# Designing a nanobody against an SprT-like protein

The target is an SprT-like domain-containing protein from Flavobacteriales, possibly just one domain of it. The site covers a helical surface with neighboring strands and loops.

Target sequence: MDQNIATYIPEAAQGQIHTLLNDKDLQITVKKDRKTRHGDYRKLKNGGHQITVNASLNPCRFLVTLLHEIAHYHAYQFYGNGIKPHGLEWKQMFQKVLVPGVSRDA

Starting nanobody: QVQLQESGGGLVQAGSSLRLACAATGSISEFRVVGWYRQAPGKQRGMVAIIFRGGLTIYADSVKGRFTISRDNAKNTVYLQMNSLKPEDTATYYCHAKKPRGGDDYGDLEDYWGQGTQVTVSS

Predicted complex (target, then binder):
């Protein structure tokens, strides 16, 4: 995991993010200035998982981007490989990861 | 290969607490998701609480604030602490786990279920 993830997000979110990323199979990497995307999630060949987020984002945008990618990881863990990237499964997970008042209607 | 065995169910009065345990063969660290579902007579089985390998927990709205899921990897056991029990919580409670087929992190997920333990809450 990138050692300085906490310095990129608002202080108020650091505890929640620490809990969500407490998984030795999940790597978080902060990237310099990519042109095509602010973050991504991928499954690694060795069986691990990687999230990347651009370093240049302001703290709020960094947090939202990170949560977006965290939702992909947990959607895979719950639903498996056969889901659409931004389908209902991802949306339900994103709501539960991002917003304390989780919607049951999804 | 994977076997799940629930314990801790019983008959209690409303307002009481119970702690369910789900013991697994093998290592629970291999499960992507583990949790508890329940089924009352005439109803479909529904999610009560789940915990992901990384520690994220999700609860049904009806139990939020009253139930707590946890796991102890050293004891190979997942717990459901149920406080402030209501008659509506009466059901058979099933332990459930999701694990990739074989050792491949990208494989299809397989579901494993315990036999269930009865929880009955009288008013």
């Amino acid at each position: 995991m990138d050692q300085n993830i906490a310095t990129y997000i608002p202080e108020a979110a650091q505890g929640q993010i620490h809990t969500l990323l407490n998984d030795k199979d999940l790597q978080i990497t902060v990237k310099k200035d990519r042109k095509t995307r602010h973050g991504d999630y991928r499954k690694l060949k060795n069986g691990g998982h990687q999230i990347t987020v651009n370093a240049s984002l302001n703290p709020c945008r960094f947090l939202v981007t990170l949560l977006h990618e965290i939702a992909h990881y947990h959607a895979y863990q719950f639903y498996g490989n056969g889901i659409k990237p931004h389908g209902l499964e991802w949306k339900q997970m994103f709501q539960k990861v991002l917003v304390p008042g989780v919607s049951r209607d999804a | 290969q994977v076997q799940l065995q629930e314990s801790g169910g019983g008959l209690v009065q409303a307002g009481s607490s119970l702690r369910l345990a789900c013991a697994a063969t093998g290592s629970i660290s291999e499960f992507r998701v583990v949790g508890w579902y329940r089924q009352a007579p005439g109803k479909q089985r529904g999610m009560v609480a789940i915990i992901f390998r990384g520690g994220l927990t999700i609860y049904a709205d009806s139990v939020k604030g009253r139930f707590t899921i946890s796991r102890d990897n050293a004891k190979n056991t997942v717990y459901l602490q149920m406080n402030s029990l209501k008659p509506e919580d009466t059901a058979t409670y099933y332990c459930h786990a999701k694990k990739p087929r074989g050792g491949d992190d990208y494989g299809d997920l397989e579901d494993y279920w315990g036999q269930g333990t009865q929880v009955t809450v009288s008013s």

All structures and outcomes here are computed rather than measured, and real binding may differ. Numbering runs sequentially along each chain, without an antibody scheme. Each candidate carries mutations in the nanobody and is compared with the template, the best design so far.

## CDR1 and CDR2 at the helices and acidic loop

Problem: Arg32 in CDR1 rests against target Gln77. Is Arg32 to Glu good or bad for predicted binding?

Solution: Bad. The model finds no reliable pose. Reversing the charge probably sets up repulsion with nearby target Asp25.

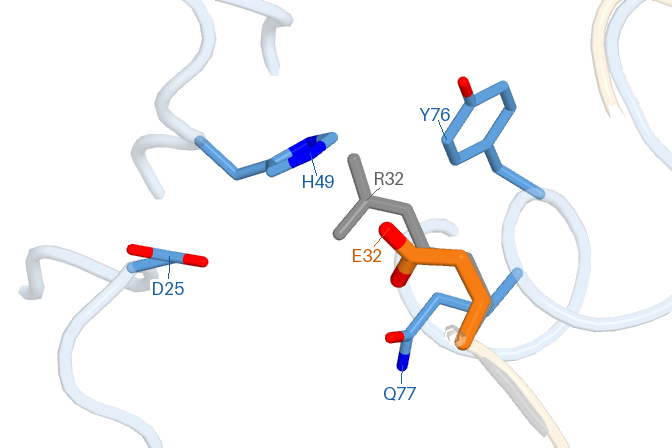
Arg32 to Glu overlaid on the template's pose, with the old side chain gray, the new one orange, and target Asp25, His49, Tyr76 and Gln77 blue. Only one of the repeated predictions is pictured each time, with dashes for its possible hydrogen bonds; only those that persist from model to model count as bonds in the text.

Problem: In CDR2, Phe52 lies against target His74, Gln77, Phe78 and Met93, while Arg53 forms salt bridges with target Asp23 and Asp25. With Phe52 to Leu and Arg53 to Ser, is the candidate predicted to bind less or more avidly?

Solution: Less avidly, and its placement is uncertain. Losing either the ring or the salt bridges could explain this, and the pair does not separate them.

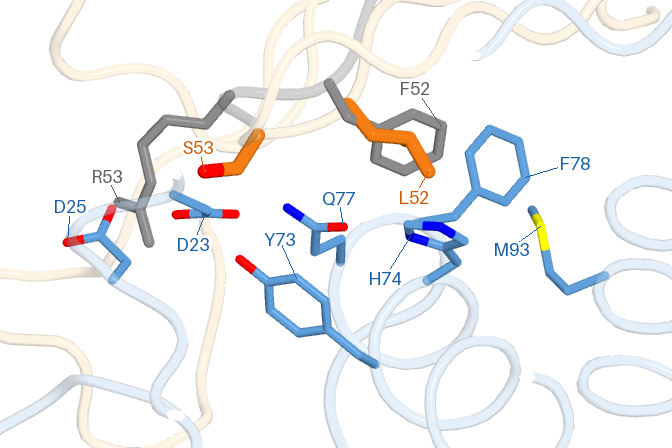
Phe52 to Leu and Arg53 to Ser, with target Asp23, Asp25, His74, Phe78 and Met93.

Problem: Phe52 to Ala alone replaces that same ring with a small methyl side chain. Does this candidate outperform the template in modelled binding?

Solution: No, it underperforms, with no dependable pose. Alanine probably leaves the space between target His74, Phe78 and Met93 unfilled.

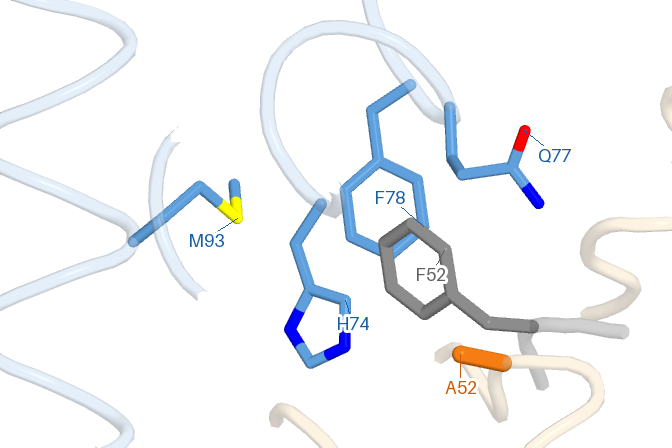
Phe52 to Ala, with target His74, Gln77, Phe78 and Met93.

Problem: Phe52 to Val offers the same helical patch a branched hydrophobic side chain. Is this predicted to be a stronger binder than the template?

Solution: No, weaker, and the pose is unresolved. Hydrophobicity alone seems insufficient, as valine lacks the ring's reach and flat face.

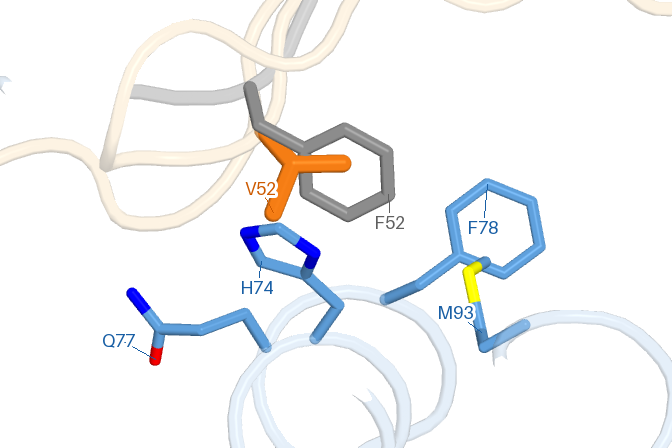
Phe52 to Val, with target His74, Gln77, Phe78 and Met93.

Problem: Ile50 in CDR2 touches target Phe78. Compare Ile50 to Leu with the template: which is predicted to bind more tightly?

Solution: The template. The candidate cannot be placed with confidence. Since the two residues are equal in size, moving the branch point may spoil the fit.

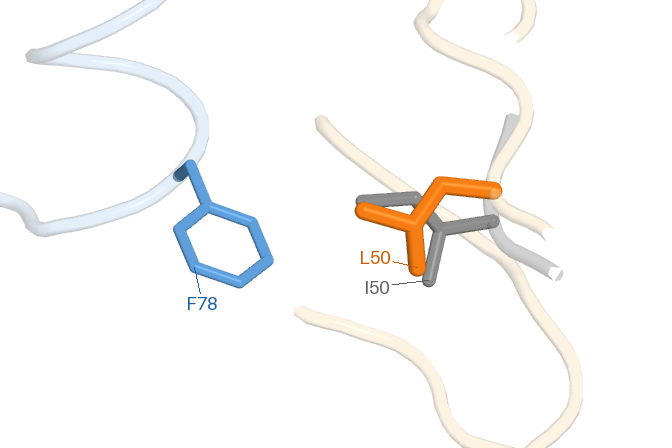
Ile50 to Leu, with target Phe78.

## Around the rim

Problem: Gly54 in CDR2 grazes target Thr19, Asn22 and Asp23, and Gly107 in CDR3 grazes target Tyr76 and Asn81. Would you expect Gly54 to Arg with Gly107 to Phe to help engagement?

Solution: No, the pair is predicted to hinder it, and no clear pose emerges. Either bulky residue might crowd the interface or restrict a loop that relies on glycine's flexibility.

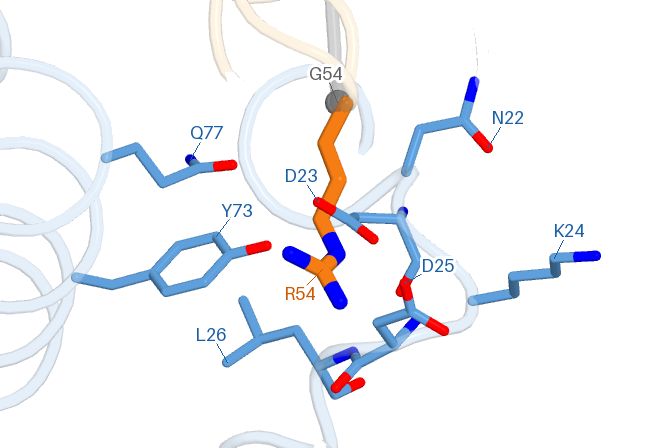
Gly54 to Arg overlaid on the template's pose, with target Asn22, Asp23, Lys24 and Asp25.

Problem: Glu30 in CDR1 makes no consistent contact with the target. Is Glu30 to Ser good or bad for predicted binding?

Solution: Neither. Serine finds no lasting partner either, which probably explains the similar result. The template keeps Glu30.

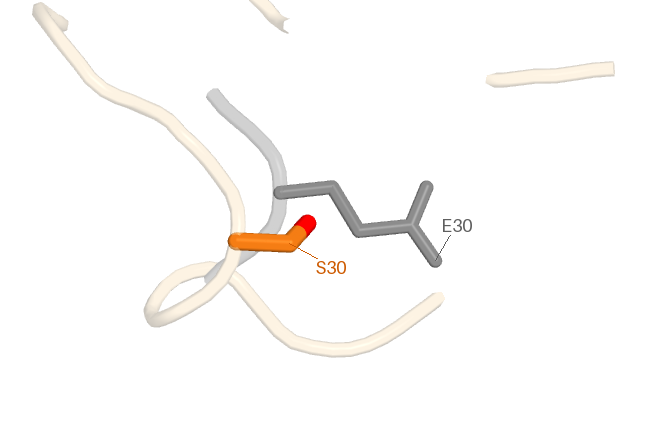
Glu30 to Ser, with no target residue close enough to draw.

## CDR2 on the helical surface

Problem: Phe52 to His places a different ring against target His74, Gln77, Phe78 and Met93. Is the candidate predicted to bind less or more avidly than the template?

Solution: Less avidly, with no trustworthy pose. Histidine is smaller and more polar, which likely suits this largely hydrophobic patch poorly.

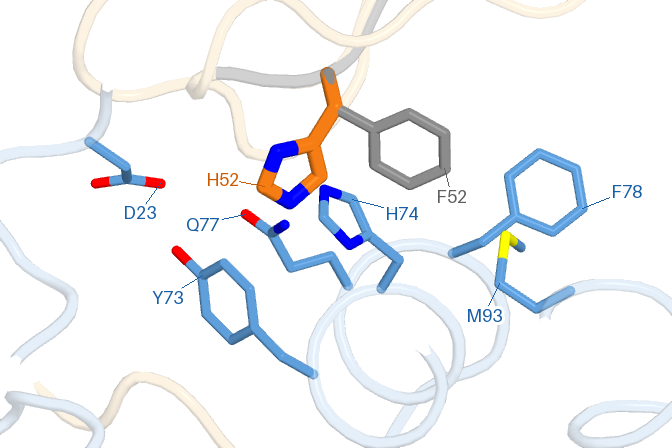
Phe52 to His overlaid on the template's pose, with target His74, Gln77, Phe78 and Met93.

Problem: Leu56 in CDR2 contacts target Leu20 and His74. Does the Leu56 to Asn candidate outperform the template in modelled binding?

Solution: No, it underperforms, and its position is unclear. A polar amide is probably a poor partner for target Leu20. The starting nanobody remains the template.

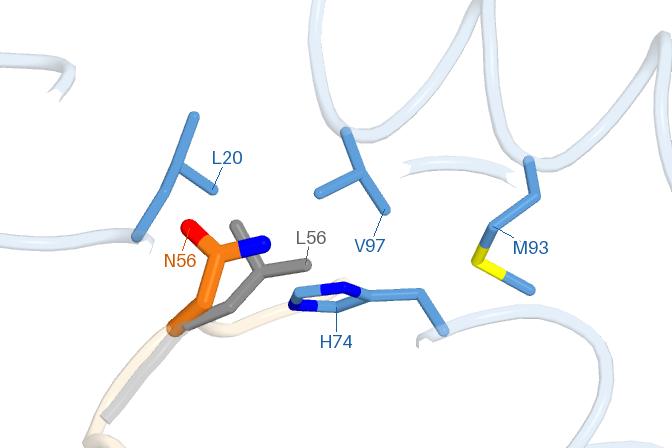
Leu56 to Asn, with target Leu20, His74, Met93 and Val97.

## CDR3 at the strands

Problem: Tyr106 lies along target Lys43, Leu44 and Lys45 and hydrogen bonds to the target backbone at Lys43, Leu44 and Gly48. Its own backbone bonds to target Asn81. Is the Tyr106 to Arg candidate a stronger predicted binder?

Solution: Yes, stronger, and it becomes the template. Arg106 contacts target Lys43, Leu44 and Gly47 and bonds to the Leu44 backbone. Elsewhere, nanobody Arg32 gains a salt bridge to target Asp25 and a hydrogen bond to target Tyr73. Arginine is a flexible donor for backbone carbonyls and may let the whole nanobody seat better.

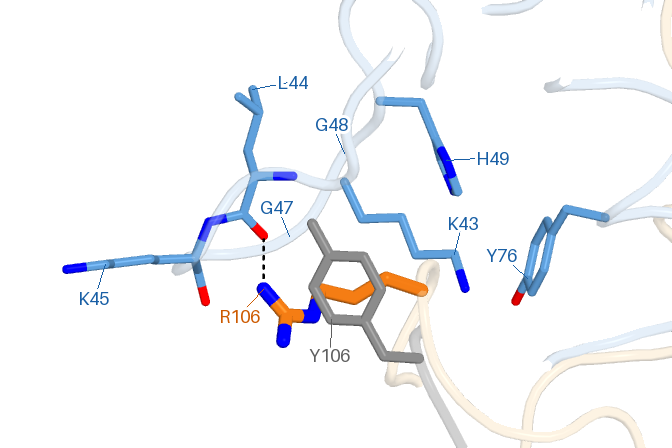
Tyr106 to Arg, with target Lys43, Leu44, Lys45, Gly47 and Gly48.

## The hydrophobic patch and its edges

Problem: Phe52 to Trp enlarges the ring that meets target His74, Gln77, Phe78 and Met93. Which is predicted to bind more tightly, candidate or template?

Solution: The template, by a wide margin. The candidate has no reliable pose. With smaller residues also faring worse, this spot seems closely matched to phenylalanine.

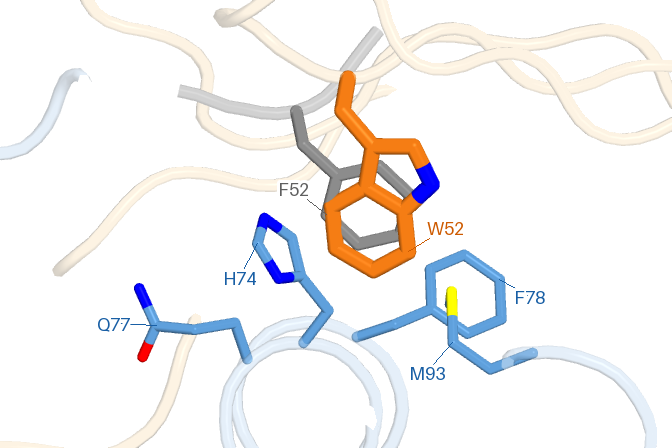
Phe52 to Trp, with target His74, Gln77, Phe78 and Met93.

Problem: Leu56 sits against target Leu20 and His74. Would you expect Leu56 to Phe to help engagement?

Solution: Yes, it is predicted to help, and it is carried forward. Phe56 keeps those partners and also reaches target Lys96 and Val97, while the backbone of nanobody Gly54 gains a hydrogen bond to target Asn22. The ring likely covers nonpolar surface beyond leucine's reach.

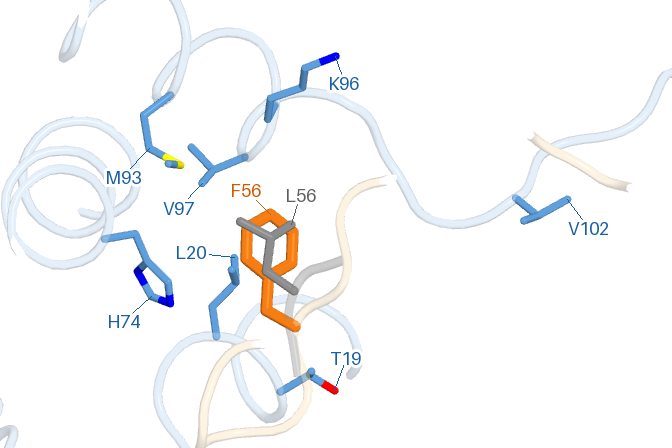
Leu56 to Phe, with target Leu20, His74, Lys96 and Val97.

Problem: Gly55 in CDR2 skims target Thr19, and Leu109 in CDR3 rests on target Tyr76, Gln77 and Gly80. Is Gly55 to Asn with Leu109 to Phe good or bad for predicted binding?

Solution: Very bad. Phe109 keeps the same partners, and Asn55 only brushes target Thr19 and Asn22. However, nanobody Arg53 loses its salt bridge to target Asp23, and Gly54 its bond to target Asn22. This suggests a disturbed CDR2 turn, though either mutation could contribute.

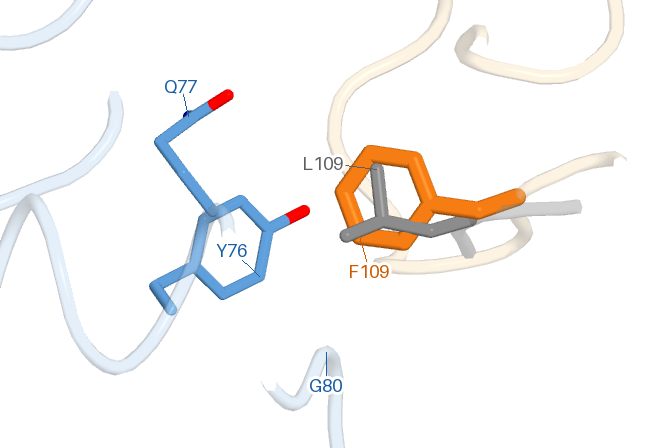
Leu109 to Phe, with target Tyr76, Gln77 and Gly80.

Problem: Ile50 leans on target Phe78. Is the Ile50 to Phe candidate predicted to bind less or more avidly than the template?

Solution: More avidly, so Phe50 joins the template. It still meets target Phe78, as nanobody Ile58 now does, and the backbone of nanobody Tyr59 bonds to target Lys96. Some contacts lapse, including the bond from nanobody Lys98 to the target Phe78 backbone. Ring-to-ring packing may offer a fit that neither isoleucine nor leucine can.

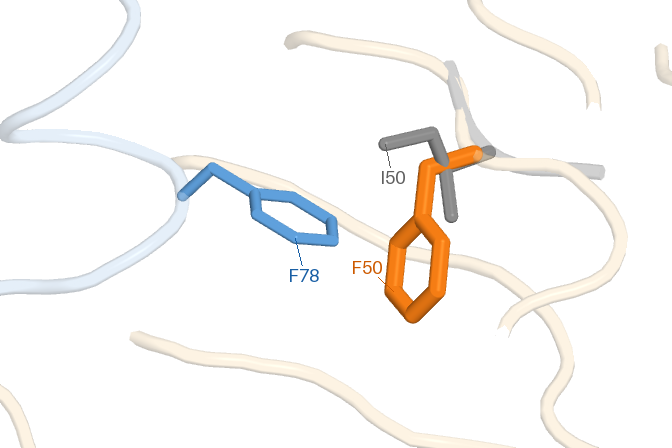
Ile50 to Phe, with target Phe78.

## The CDR3 loop

Problem: Neither Asp104 nor Asp111 touches the target consistently. Does a candidate with Asp104 to Ser and Asp111 to His outperform the template in modelled binding?

Solution: Yes, it outperforms, and both mutations are kept. Neither new residue holds a contact, so direct interactions do not explain the gain. Elsewhere a few contacts disappear, while nanobody Arg32 gains a hydrogen bond to target Gln77, and Lys98 and Arg106 bond to the target backbone at Phe78 and Gly48, respectively. Less negative charge or an altered loop shape might be responsible.

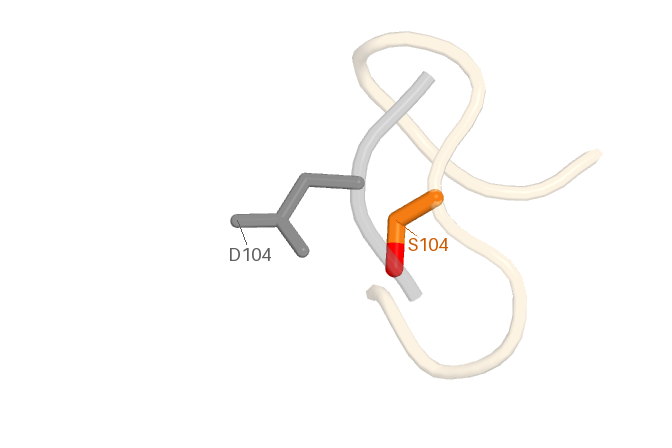
Asp104 to Ser, with no target residue close enough to draw.

Problem: The backbone of Gly107 hydrogen bonds to target Tyr76. Is the Gly107 to Asp candidate predicted to be a stronger binder?

Solution: No, weaker. The backbone bond switches to target Asn81, and nanobody Asp105 loses its packing against target Asp25 and Gly47. Adding a charged side chain here probably reshapes the loop.

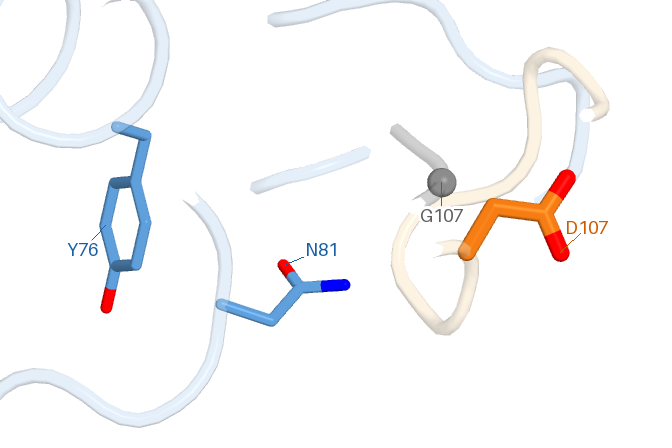
Gly107 to Asp, with target Tyr76 and Asn81.

## The CDR2 turn

Problem: Gly55 makes only glancing contact with target Thr19. Compare Gly55 to Leu with the template: which is predicted to bind more tightly?

Solution: The template, by far. The model cannot settle on a placement for the candidate. The turn may need glycine's small size or backbone freedom, which would also fit the earlier candidate containing Asn55.

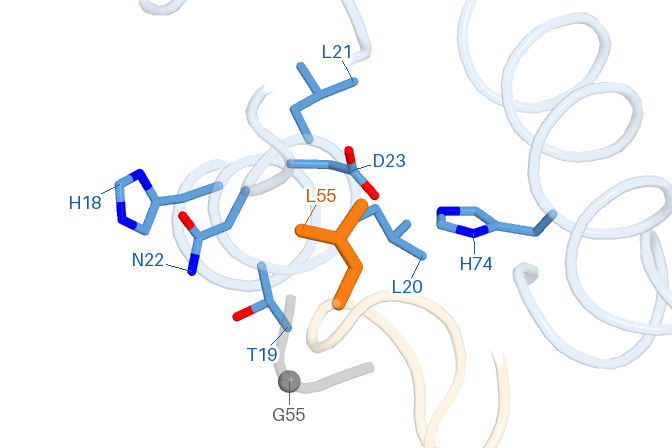
Gly55 to Leu overlaid on the template's pose, with target Thr19, Leu20, Asn22 and Asp23.

Problem: Phe56 spans target Leu20, His74, Lys96 and Val97. Would you expect Phe56 to Ile to help engagement?

Solution: No, it is predicted to hinder it greatly. Ile56 reaches only target Leu20 and His74, and nanobody Arg53 loses its salt bridge to target Asp23. Like leucine, isoleucine appears too short to span this surface.

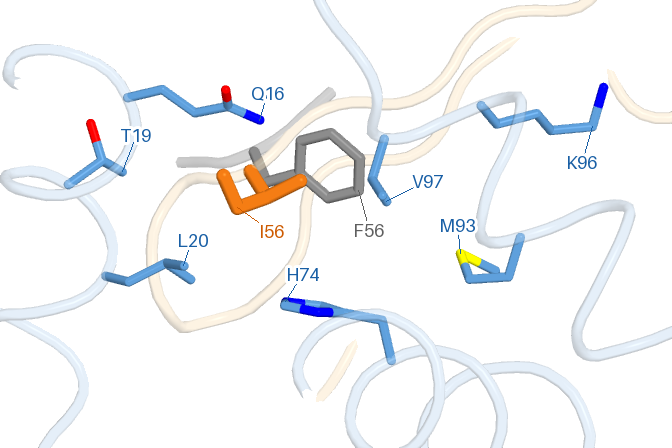
Phe56 to Ile, with target Leu20, His74, Lys96 and Val97.

## CDR3 and the target backbone

Problem: Arg106 lies against target Lys43 and bonds to the target backbone at Leu44 and Gly48. Its own backbone bonds to target Tyr76 and Asn81. Is Arg106 to Lys good or bad for predicted binding?

Solution: Bad, so Arg106 stays. Lys106 loses the strand contacts and merely grazes target Tyr76 and Asn81. Positive charge alone seems insufficient. Arginine's flat guanidinium group probably bridges backbone carbonyls in a way lysine does not.

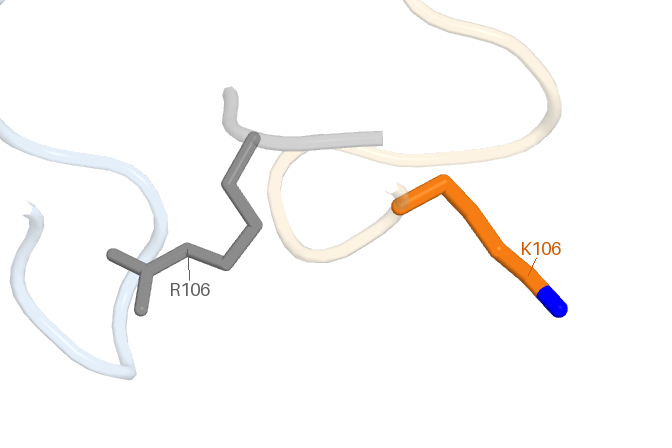
Arg106 to Lys, with the template overlaid on the candidate's pose and no target residue close enough to draw.

## The whole interface

The best design carries Ile50 to Phe, Leu56 to Phe, Asp104 to Ser, Tyr106 to Arg and Asp111 to His. It is predicted to bind far better than the start, through a confidently modelled interface.

Final nanobody: QVQLQESGGGLVQAGSSLRLACAATGSISEFRVVGWYRQAPGKQRGMVAFIFRGGFTIYADSVKGRFTISRDNAKNTVYLQMNSLKPEDTATYYCHAKKPRGGSDRGDLEHYWGQGTQVTVSS

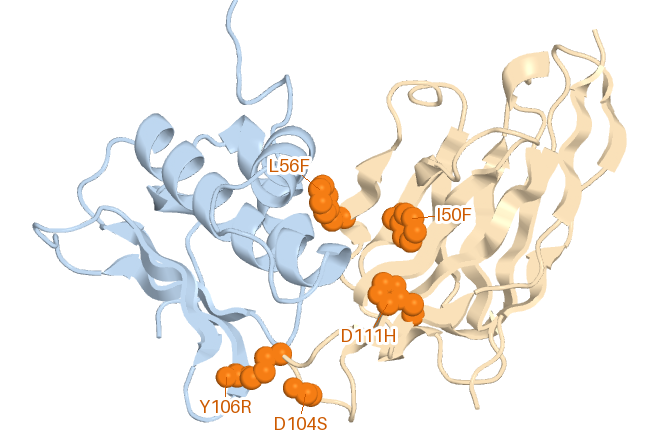
The final complex, with the target pale blue, the nanobody pale orange and the mutated side chains as orange spheres.

## What this target wants from a binder

The predictions favor an aromatic CDR2, with phenylalanine at positions 50, 52 and 56 covering the target's helical surface around Leu20, His74, Phe78, Met93 and Val97. Beside it, they favor nanobody Arg32 and Arg53 facing the target's acidic Asp23 and Asp25 loop, although Arg53 is never mutated alone. In CDR3, they favor Arg106 for bonding to the backbone of the target's strands, along with Ser104 and His111, which are supported only as a pair.

The predictions argue against replacing Phe52 with anything smaller, larger or more polar, and against aliphatic residues at nanobody positions 50 and 56, asparagine at 56, an acid at 32 or lysine at 106. They also favor leaving the nanobody's interface glycines intact, most clearly Gly55 and Gly107.